Scientist: A phenylalanine on the SCP2 domain-containing protein from a Thermoplasmata archaeon has side chains from two helices of a minibinder gathered around it.

The target is: MTVEEELALLVDRFNRRAETNPAVSDELSDLERTIRLRLTDEGTYAVDLRGGRLGGLRTSATGPADITITTDVATFHGLVRKDLGPMKAIFSQKLKIEGSLDDKLLFRRLL

The starting binder is: SEEEERIRFLAFYAKLTVKEAFENGDYDALEEARDVLKLAYKRTKDPRIKRRIRRTQRLLRKVERMM

Modelled complex:
């Protein structure tokens, strides 16, 4: 599975969760955020959070982002598969999250 | 410093994870959060993190009794 395909599946998974868990979507419904994923060994992607949903998945993302997530493909796969915990990845510097504190904590909802 | 900010963010992330894991009765997530807090304490020696570790250990024992 390519990174693009795995990202699309993550977006779908998040949106299905938001549809079935109104507490999550209500928490996020007033936020508008651009989220950048930078993979050091592949490329850069972006998605938008709007109305409690993710959308607008794209490559070659330029322009401002509220949250920038930097990692490599192997770590990204481990996070998606839940073989690697995000806290351990941050501690070991395999995963970097940039943004305001509140925006960085939003990452907890994205996986 | 960048390391101090990373460890402070990580400790806060772990604190929120402890709260949610305890609410869900999720022993494995509590244990992971405690282990992360121990790593953060080793780097900082911050007594607030040490107190959080002790509190998290008590929560682990409570969840274990319910299993």
């Amino acid at each position: 599975m390519t990174v693009e395909e795995e990202l699309a599946l993550l977006v779908d998974r998040f949106n299905r969760r938001a549809e079935t868990n109104p507490a999550v979507s209500d928490e996020l419904s007033d936020l508008e955020r651009t989220i950048r994923l930078r993979l050091t060994d592949e490329g850069t992607y972006a998605v938008d959070l709007r109305g409690g949903r993710l959308g607008g998945l794209r490559t070659s993302a330029t322009g401002p982002a509220d949250i920038t997530i930097t990692t490599d493909v192997a770590t990204f796969h481990g996070l998606v598969r839940k073989d690697l915990g995000p806290m351990k990845a941050i501690f070991s510097q395999k995963l970097k999250i940039e943004g305001s504190l509140d925006d960085k904590l939003l990452f907890r909802r994205l996986l | 410093s960048e390391e101090e900010e990373r460890i402070r963010f990580l400790a806060f992330y772990a604190k929120l994870t402890v709260k949610e894991a305890f609410e869900n009765g999720d022993y494995d997530a509590l244990e992971e959060a405690r282990d992360v807090l121990k790593l953060a304490y080793k780097r900082t020696k911050d007594p607030r993190i040490k107190r959080r570790i002790r509190r998290t250990q008590r929560l682990l024992r409570k969840v274990e009794r319910m299993m």

Colleague: That is target F91. Every structure and binding effect we discuss is a computed prediction, not a measurement. Each step edits the best binder so far, the parent sequence.

Scientist: Would L39F tighten or loosen the grip on the target?

Colleague: Loosen it sharply, by prediction. This helix 2 position still meets target F91, but binder I7 and R43 lose that contact. The bulkier ring may crowd them out.

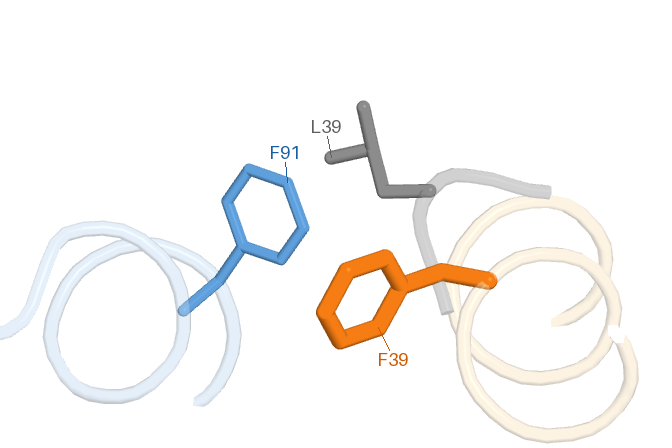
L39F beside target F91, with the old side chain gray, the new one orange and target residues blue. These views use one predicted model apiece and draw its polar contacts as dashes; the text follows the consensus of the predictions, so the two can differ.

Scientist: Does Q57E leave binding intact?

Colleague: Yes, predicted binding is essentially untouched. Neither side chain at this helix 3 position steadily reaches the target, and the edit isn't kept.

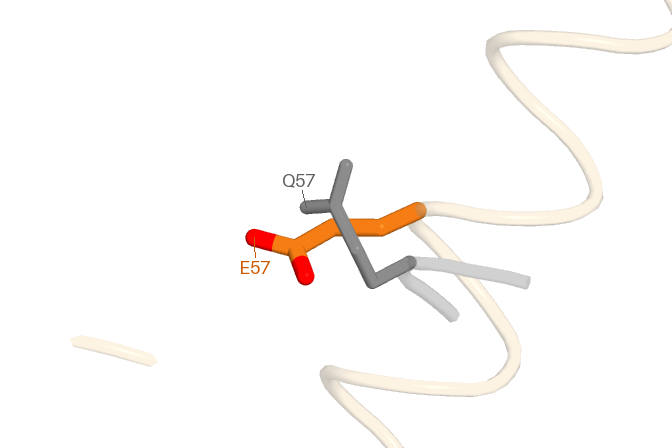
Q57E, with no target residue near enough to draw.

Scientist: What are L10V, F12M, A33F and R43F together likely to do to binding?

Colleague: Likely diminish it greatly. On helix 1, binder L10 spans target M87, I90 and F91, while the shorter valine reaches only I90. That may contribute, though the edits can't be separated.

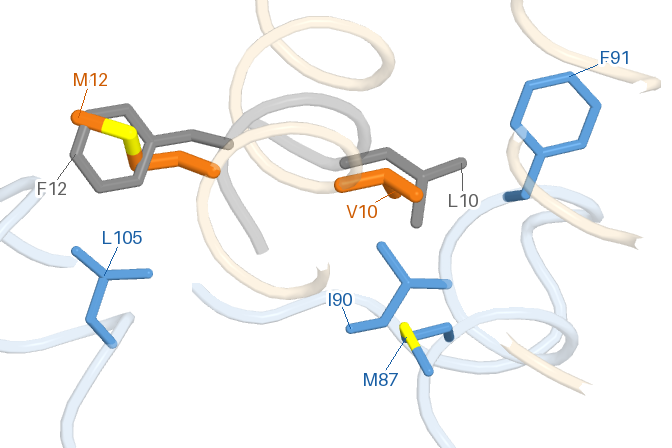
L10V and F12M with target M87, I90, F91 and L105.

Scientist: Assess whether L39M damages binding.

Colleague: It doesn't; modelled binding is stable, and the parent sequence stays. Methionine keeps leucine's contact with target F91, suggesting that a flexible hydrophobic chain fits where a rigid ring struggles.

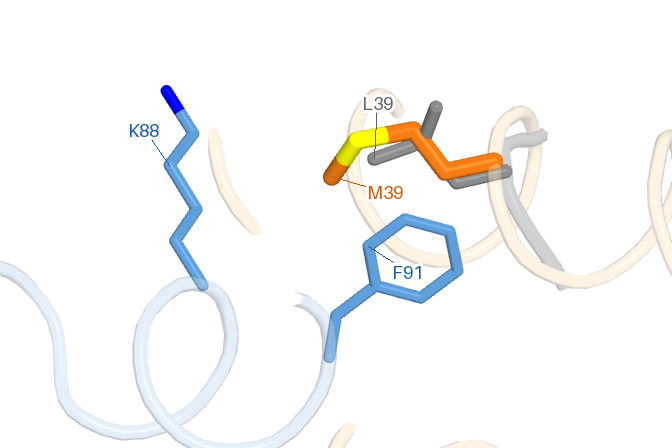
L39M with target K88 and F91.

Scientist: F9I would impair recognition of the target. True?

Colleague: True, and severely, in the prediction. Binder F9, on helix 1, lies against target L101, K104 and L105. Isoleucine retains only K104, so the ring's breadth probably matters. A new salt bridge from binder E5 to K104 doesn't compensate.

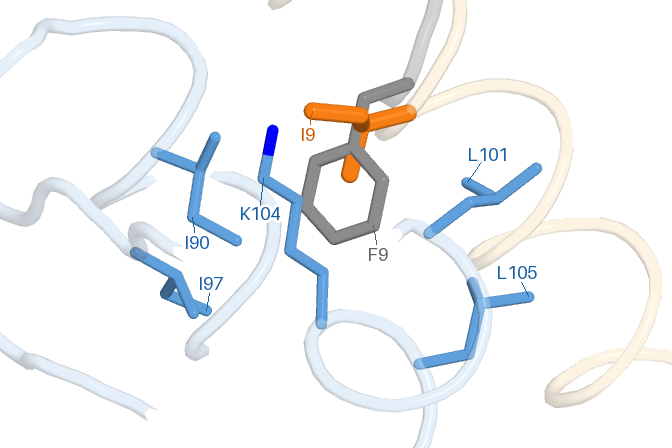
F9I with target I90, I97, L101, K104 and L105.

Scientist: Your verdict on R6I, F9D, L10W and L39F: a help, a hindrance, or neither?

Colleague: A major predicted hindrance. No reliable bound arrangement emerges, so there are no new contacts to read. The set repeats the unfavorable L39F and puts a charge where binder F9 met target leucines.

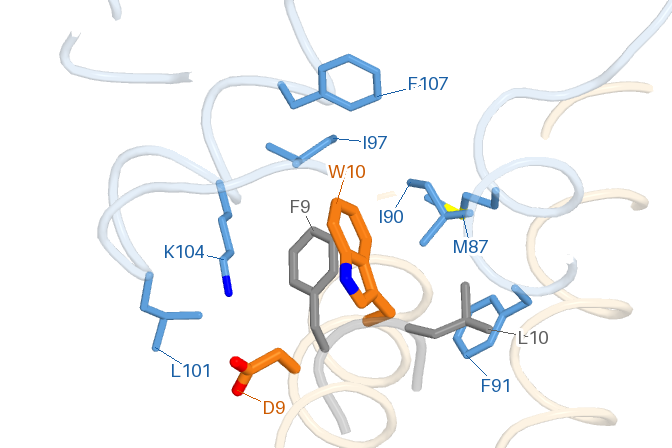
L10W and F9D with target residues including M87, I90, F91 and L101.

Scientist: Would Y13M, A14V, E32D and A33L tighten or loosen the grip?

Colleague: Loosen it greatly, as modelled. Replacing binder Y13 on helix 1 gives up target P86, I90 and F107 while gaining L105, and binder D32 loses hold of target M87. Binder V14 and L33 both meet M87, apparently without making up the difference.

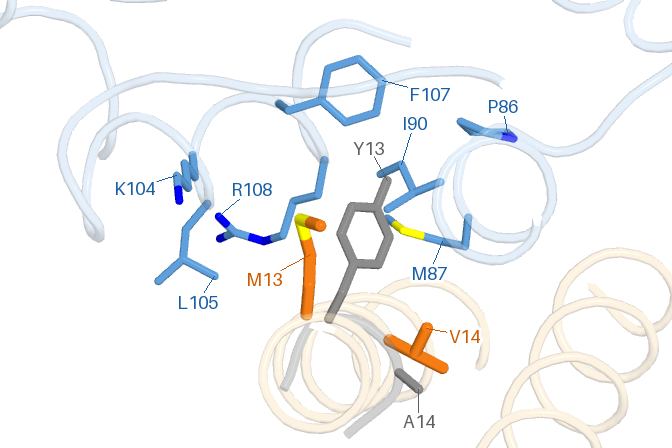
Y13M and A14V with target residues including P86, M87, I90 and F107.

Scientist: Does N24E leave binding intact?

Colleague: Yes, and it improves predicted binding, so E24 enters the parent sequence. This helix 1 position has no steady target contact before or after. Contacts shift elsewhere, with binder F12 gaining target L101 and binder Y13 trading target I90 for L105. Attraction to nearby target R109 is plausible, but the contacts don't establish a cause.

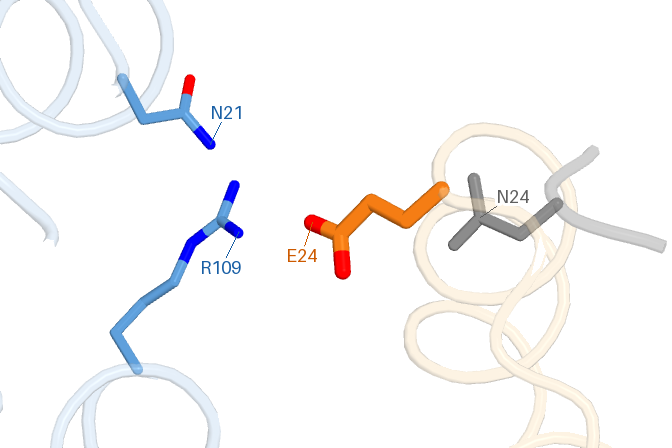
N24E with target N21 and R109.

Scientist: What's L10Q likely to do to binding?

Colleague: Likely diminish it greatly. Glutamine hydrogen-bonds to the backbone of target I90 but drops leucine's contact with M87, and binder R6 loses its bond to the backbone of target F91. A polar amide seems ill suited to this oily patch.

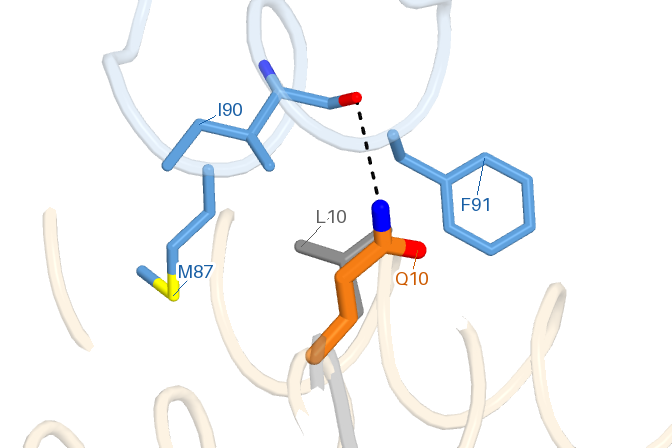
L10Q with target M87, I90 and F91.

Scientist: Assess whether R6E, L10M, L16I and E32D damage binding.

Colleague: They do; computed binding suffers. Binder M10 and I16 preserve their positions' contacts, and D32 still bonds to the backbone of target M87 and K88. Binder E6, on helix 1, only grazes target I90, whereas arginine engaged I90, F91 and Q93. That makes R6E a suspect, though it isn't isolated.

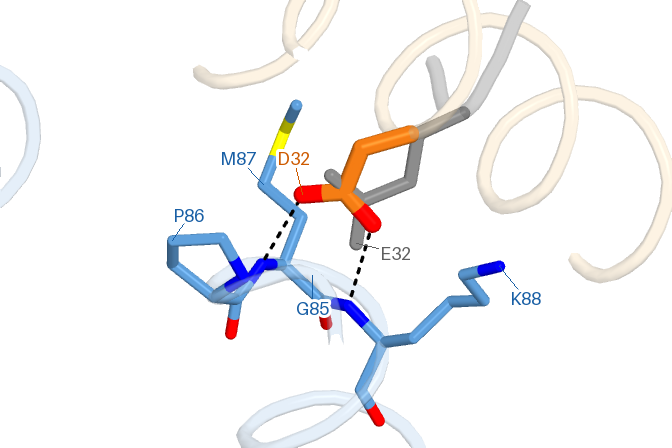
E32D with target G85, P86, M87 and K88.

Scientist: R6T, A14L, T17F and E32Y would impair recognition. True?

Colleague: True, severe impairment is predicted, and the binder can't be placed reliably. Losing the backbone bonds made by binder R6 and E32 could matter, as could crowding target M87 with larger side chains.

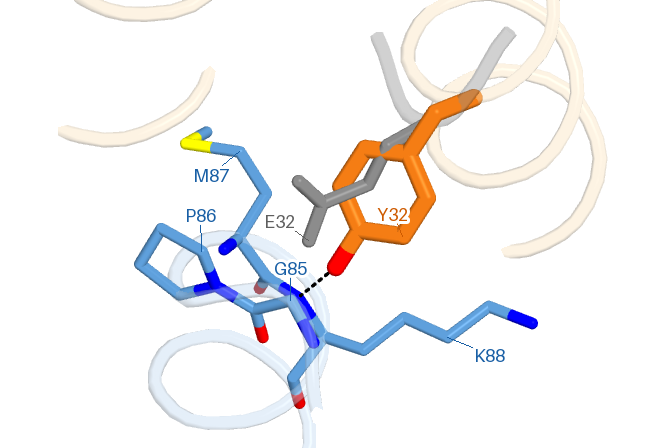
E32Y with target G85, P86, M87 and K88.

Scientist: Is A33R a help, a hindrance, or neither?

Colleague: A large hindrance, by prediction. Like alanine, arginine touches target M87 from helix 2, but binder T17 loses M87, binder I7 loses target F91, and binder Y13 loses target F107. A long, charged chain here may unsettle the surrounding packing.

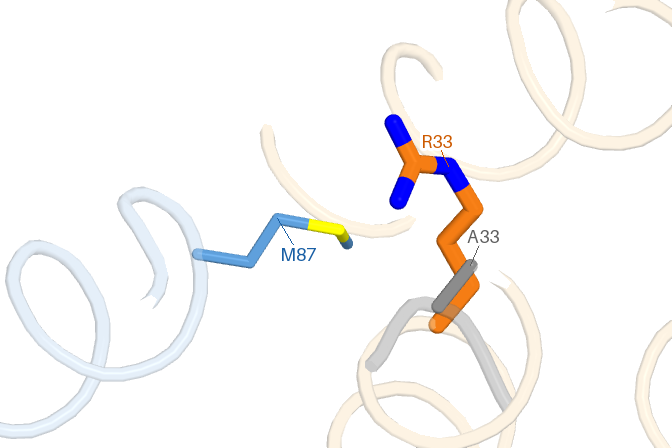
A33R with target M87.

Scientist: Would F12Y tighten or loosen the grip?

Colleague: Neither, likely, so it isn't kept. Tyrosine on helix 1 holds target L105 and lets go of L101, suggesting that this position's L101 contact is dispensable.

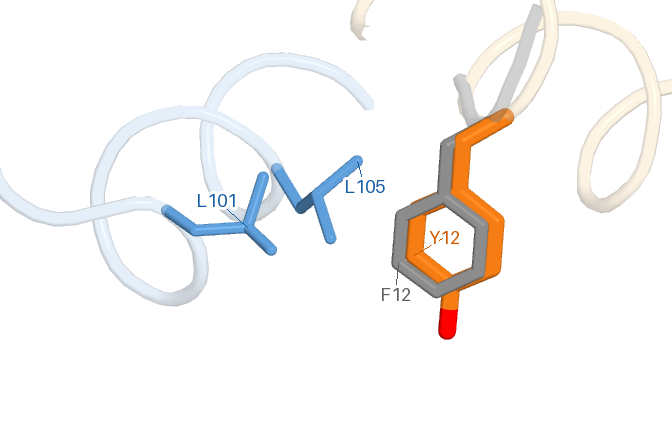
F12Y with target L101 and L105.

Scientist: Do R6S, F9L, L10A and E32A leave binding intact?

Colleague: No, they impair modelled binding. Binder L9 meets target I90 in place of L101, K104 and L105, and binder A10 loses target M87. The backbone bonds from binder R6 and E32 also go. The smaller side chains probably cover the site less well.

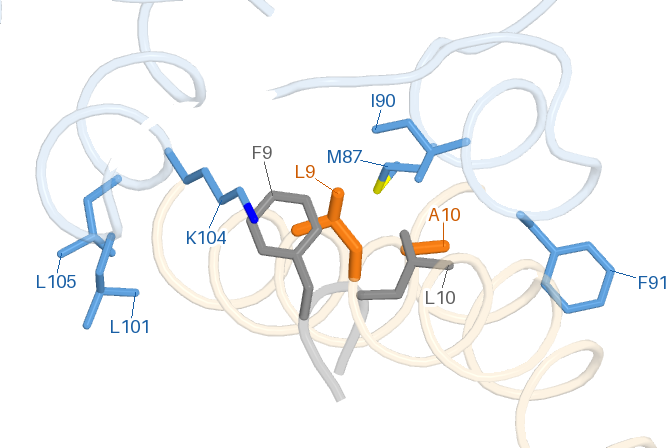
F9L and L10A with target M87, I90, F91, L101, K104 and L105.

Scientist: What are E3K, F12V, A40I and R65A likely to do to binding?

Colleague: Likely enhance it, and all four join the parent sequence. Binder V12 keeps target L105 but not L101, while positions 3, 40 and 65 make no steady target contact before or after. Binder F9 gains target I90 and I97, and binder D35 gains target K88. A smaller neighbor may let F9 settle in, but no single edit can take the credit.

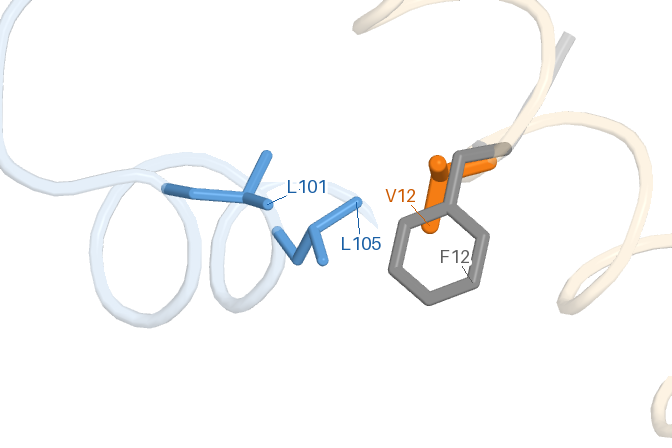
F12V with target L101 and L105.

Scientist: Assess whether R6E, V12A, A21S and L39E damage binding.

Colleague: They do; predicted binding suffers. Binder E6 loses arginine's hydrogen bond to target Q93 and only brushes the surface. Binder E39 still meets target F91, but sets a charge against its nonpolar ring. Either could contribute. Binder A12 retains target L105, and binder position 21 still has no steady contact.

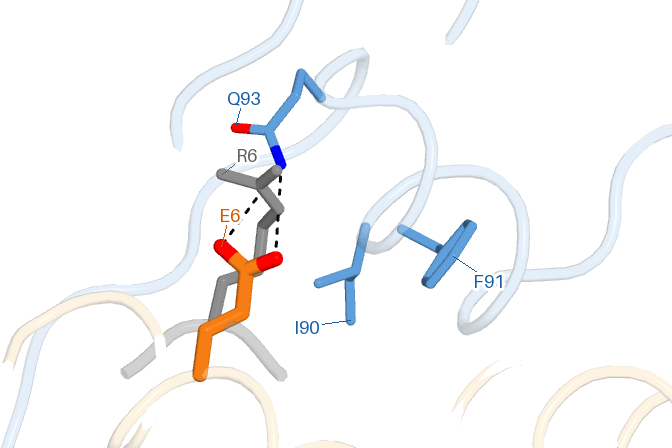
R6E with target I90, F91 and Q93.

Scientist: R6M, E20D, R43K and R52K would impair recognition. True?

Colleague: Not true; recognition is expected to stay steady, and the parent sequence stands. Binder M6 gives up target Q93 but rests on I90 and F91, so packing may matter more here than positive charge. Binder D20 keeps the salt bridges to target R108 and R109, and binder E24 gains one to R109. Binder K43 still meets target F91, while position 52 stays out of the interface.

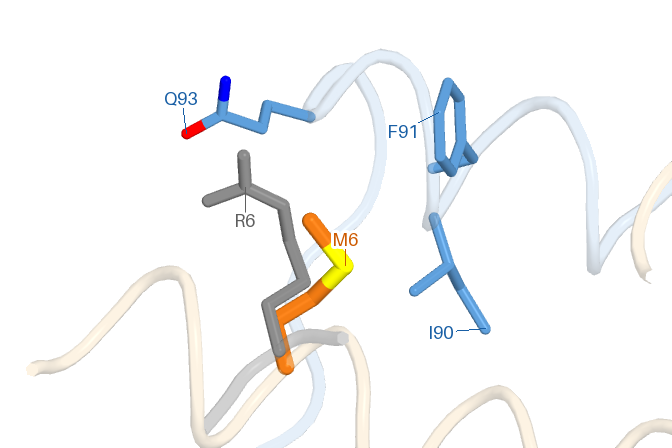
R6M with target I90, F91 and Q93.

Scientist: Which design comes out best overall?

Colleague: The one carrying E3K, F12V, N24E, A40I and R65A, which is predicted to bind far better than the starting binder.

Its sequence is: SEKEERIRFLAVYAKLTVKEAFEEGDYDALEEARDVLKLIYKRTKDPRIKRRIRRTQRLLRKVEAMM

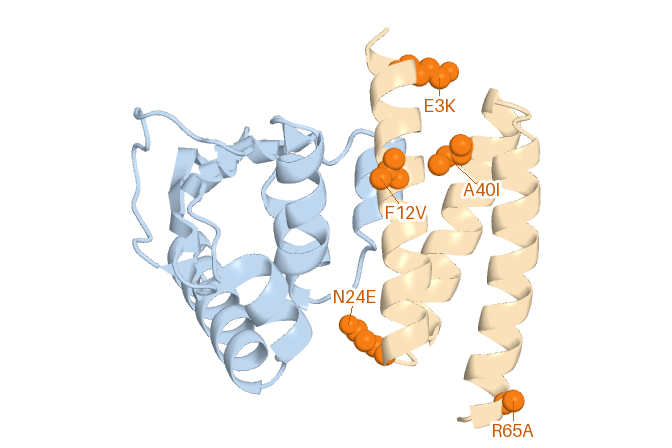
The whole final complex, with the target pale blue, the binder pale orange and side chains that differ from the start as orange spheres.

Scientist: So what does this target want from a binder?

Colleague: The predictions favor a hydrophobic face on helix 1. Binder F9 spreads an aromatic ring across target I90, I97, L101, K104 and L105, and binder L10 spans target M87, I90 and F91. Single edits support both. Binder Y13 and a long side chain at position 6, arginine or methionine, also look useful, though that evidence comes from grouped edits. Position 12 is more forgiving, accommodating phenylalanine, tyrosine or valine.

On helix 2, they favor leucine or methionine at position 39 against target F91, and alanine over arginine at 33. Around this core, the best design places acids: binder E20 pairs with target R108 and R109, binder D35 with target K88, and binder E2 with target K96, while binder E32 bonds to the backbone of target M87 and K88.

The predictions argue against removing the ring at 9, making 10 polar, or putting phenylalanine at 39. Less certainly, they also disfavor a short side chain at 10, glutamate at 6, and added bulk around target M87.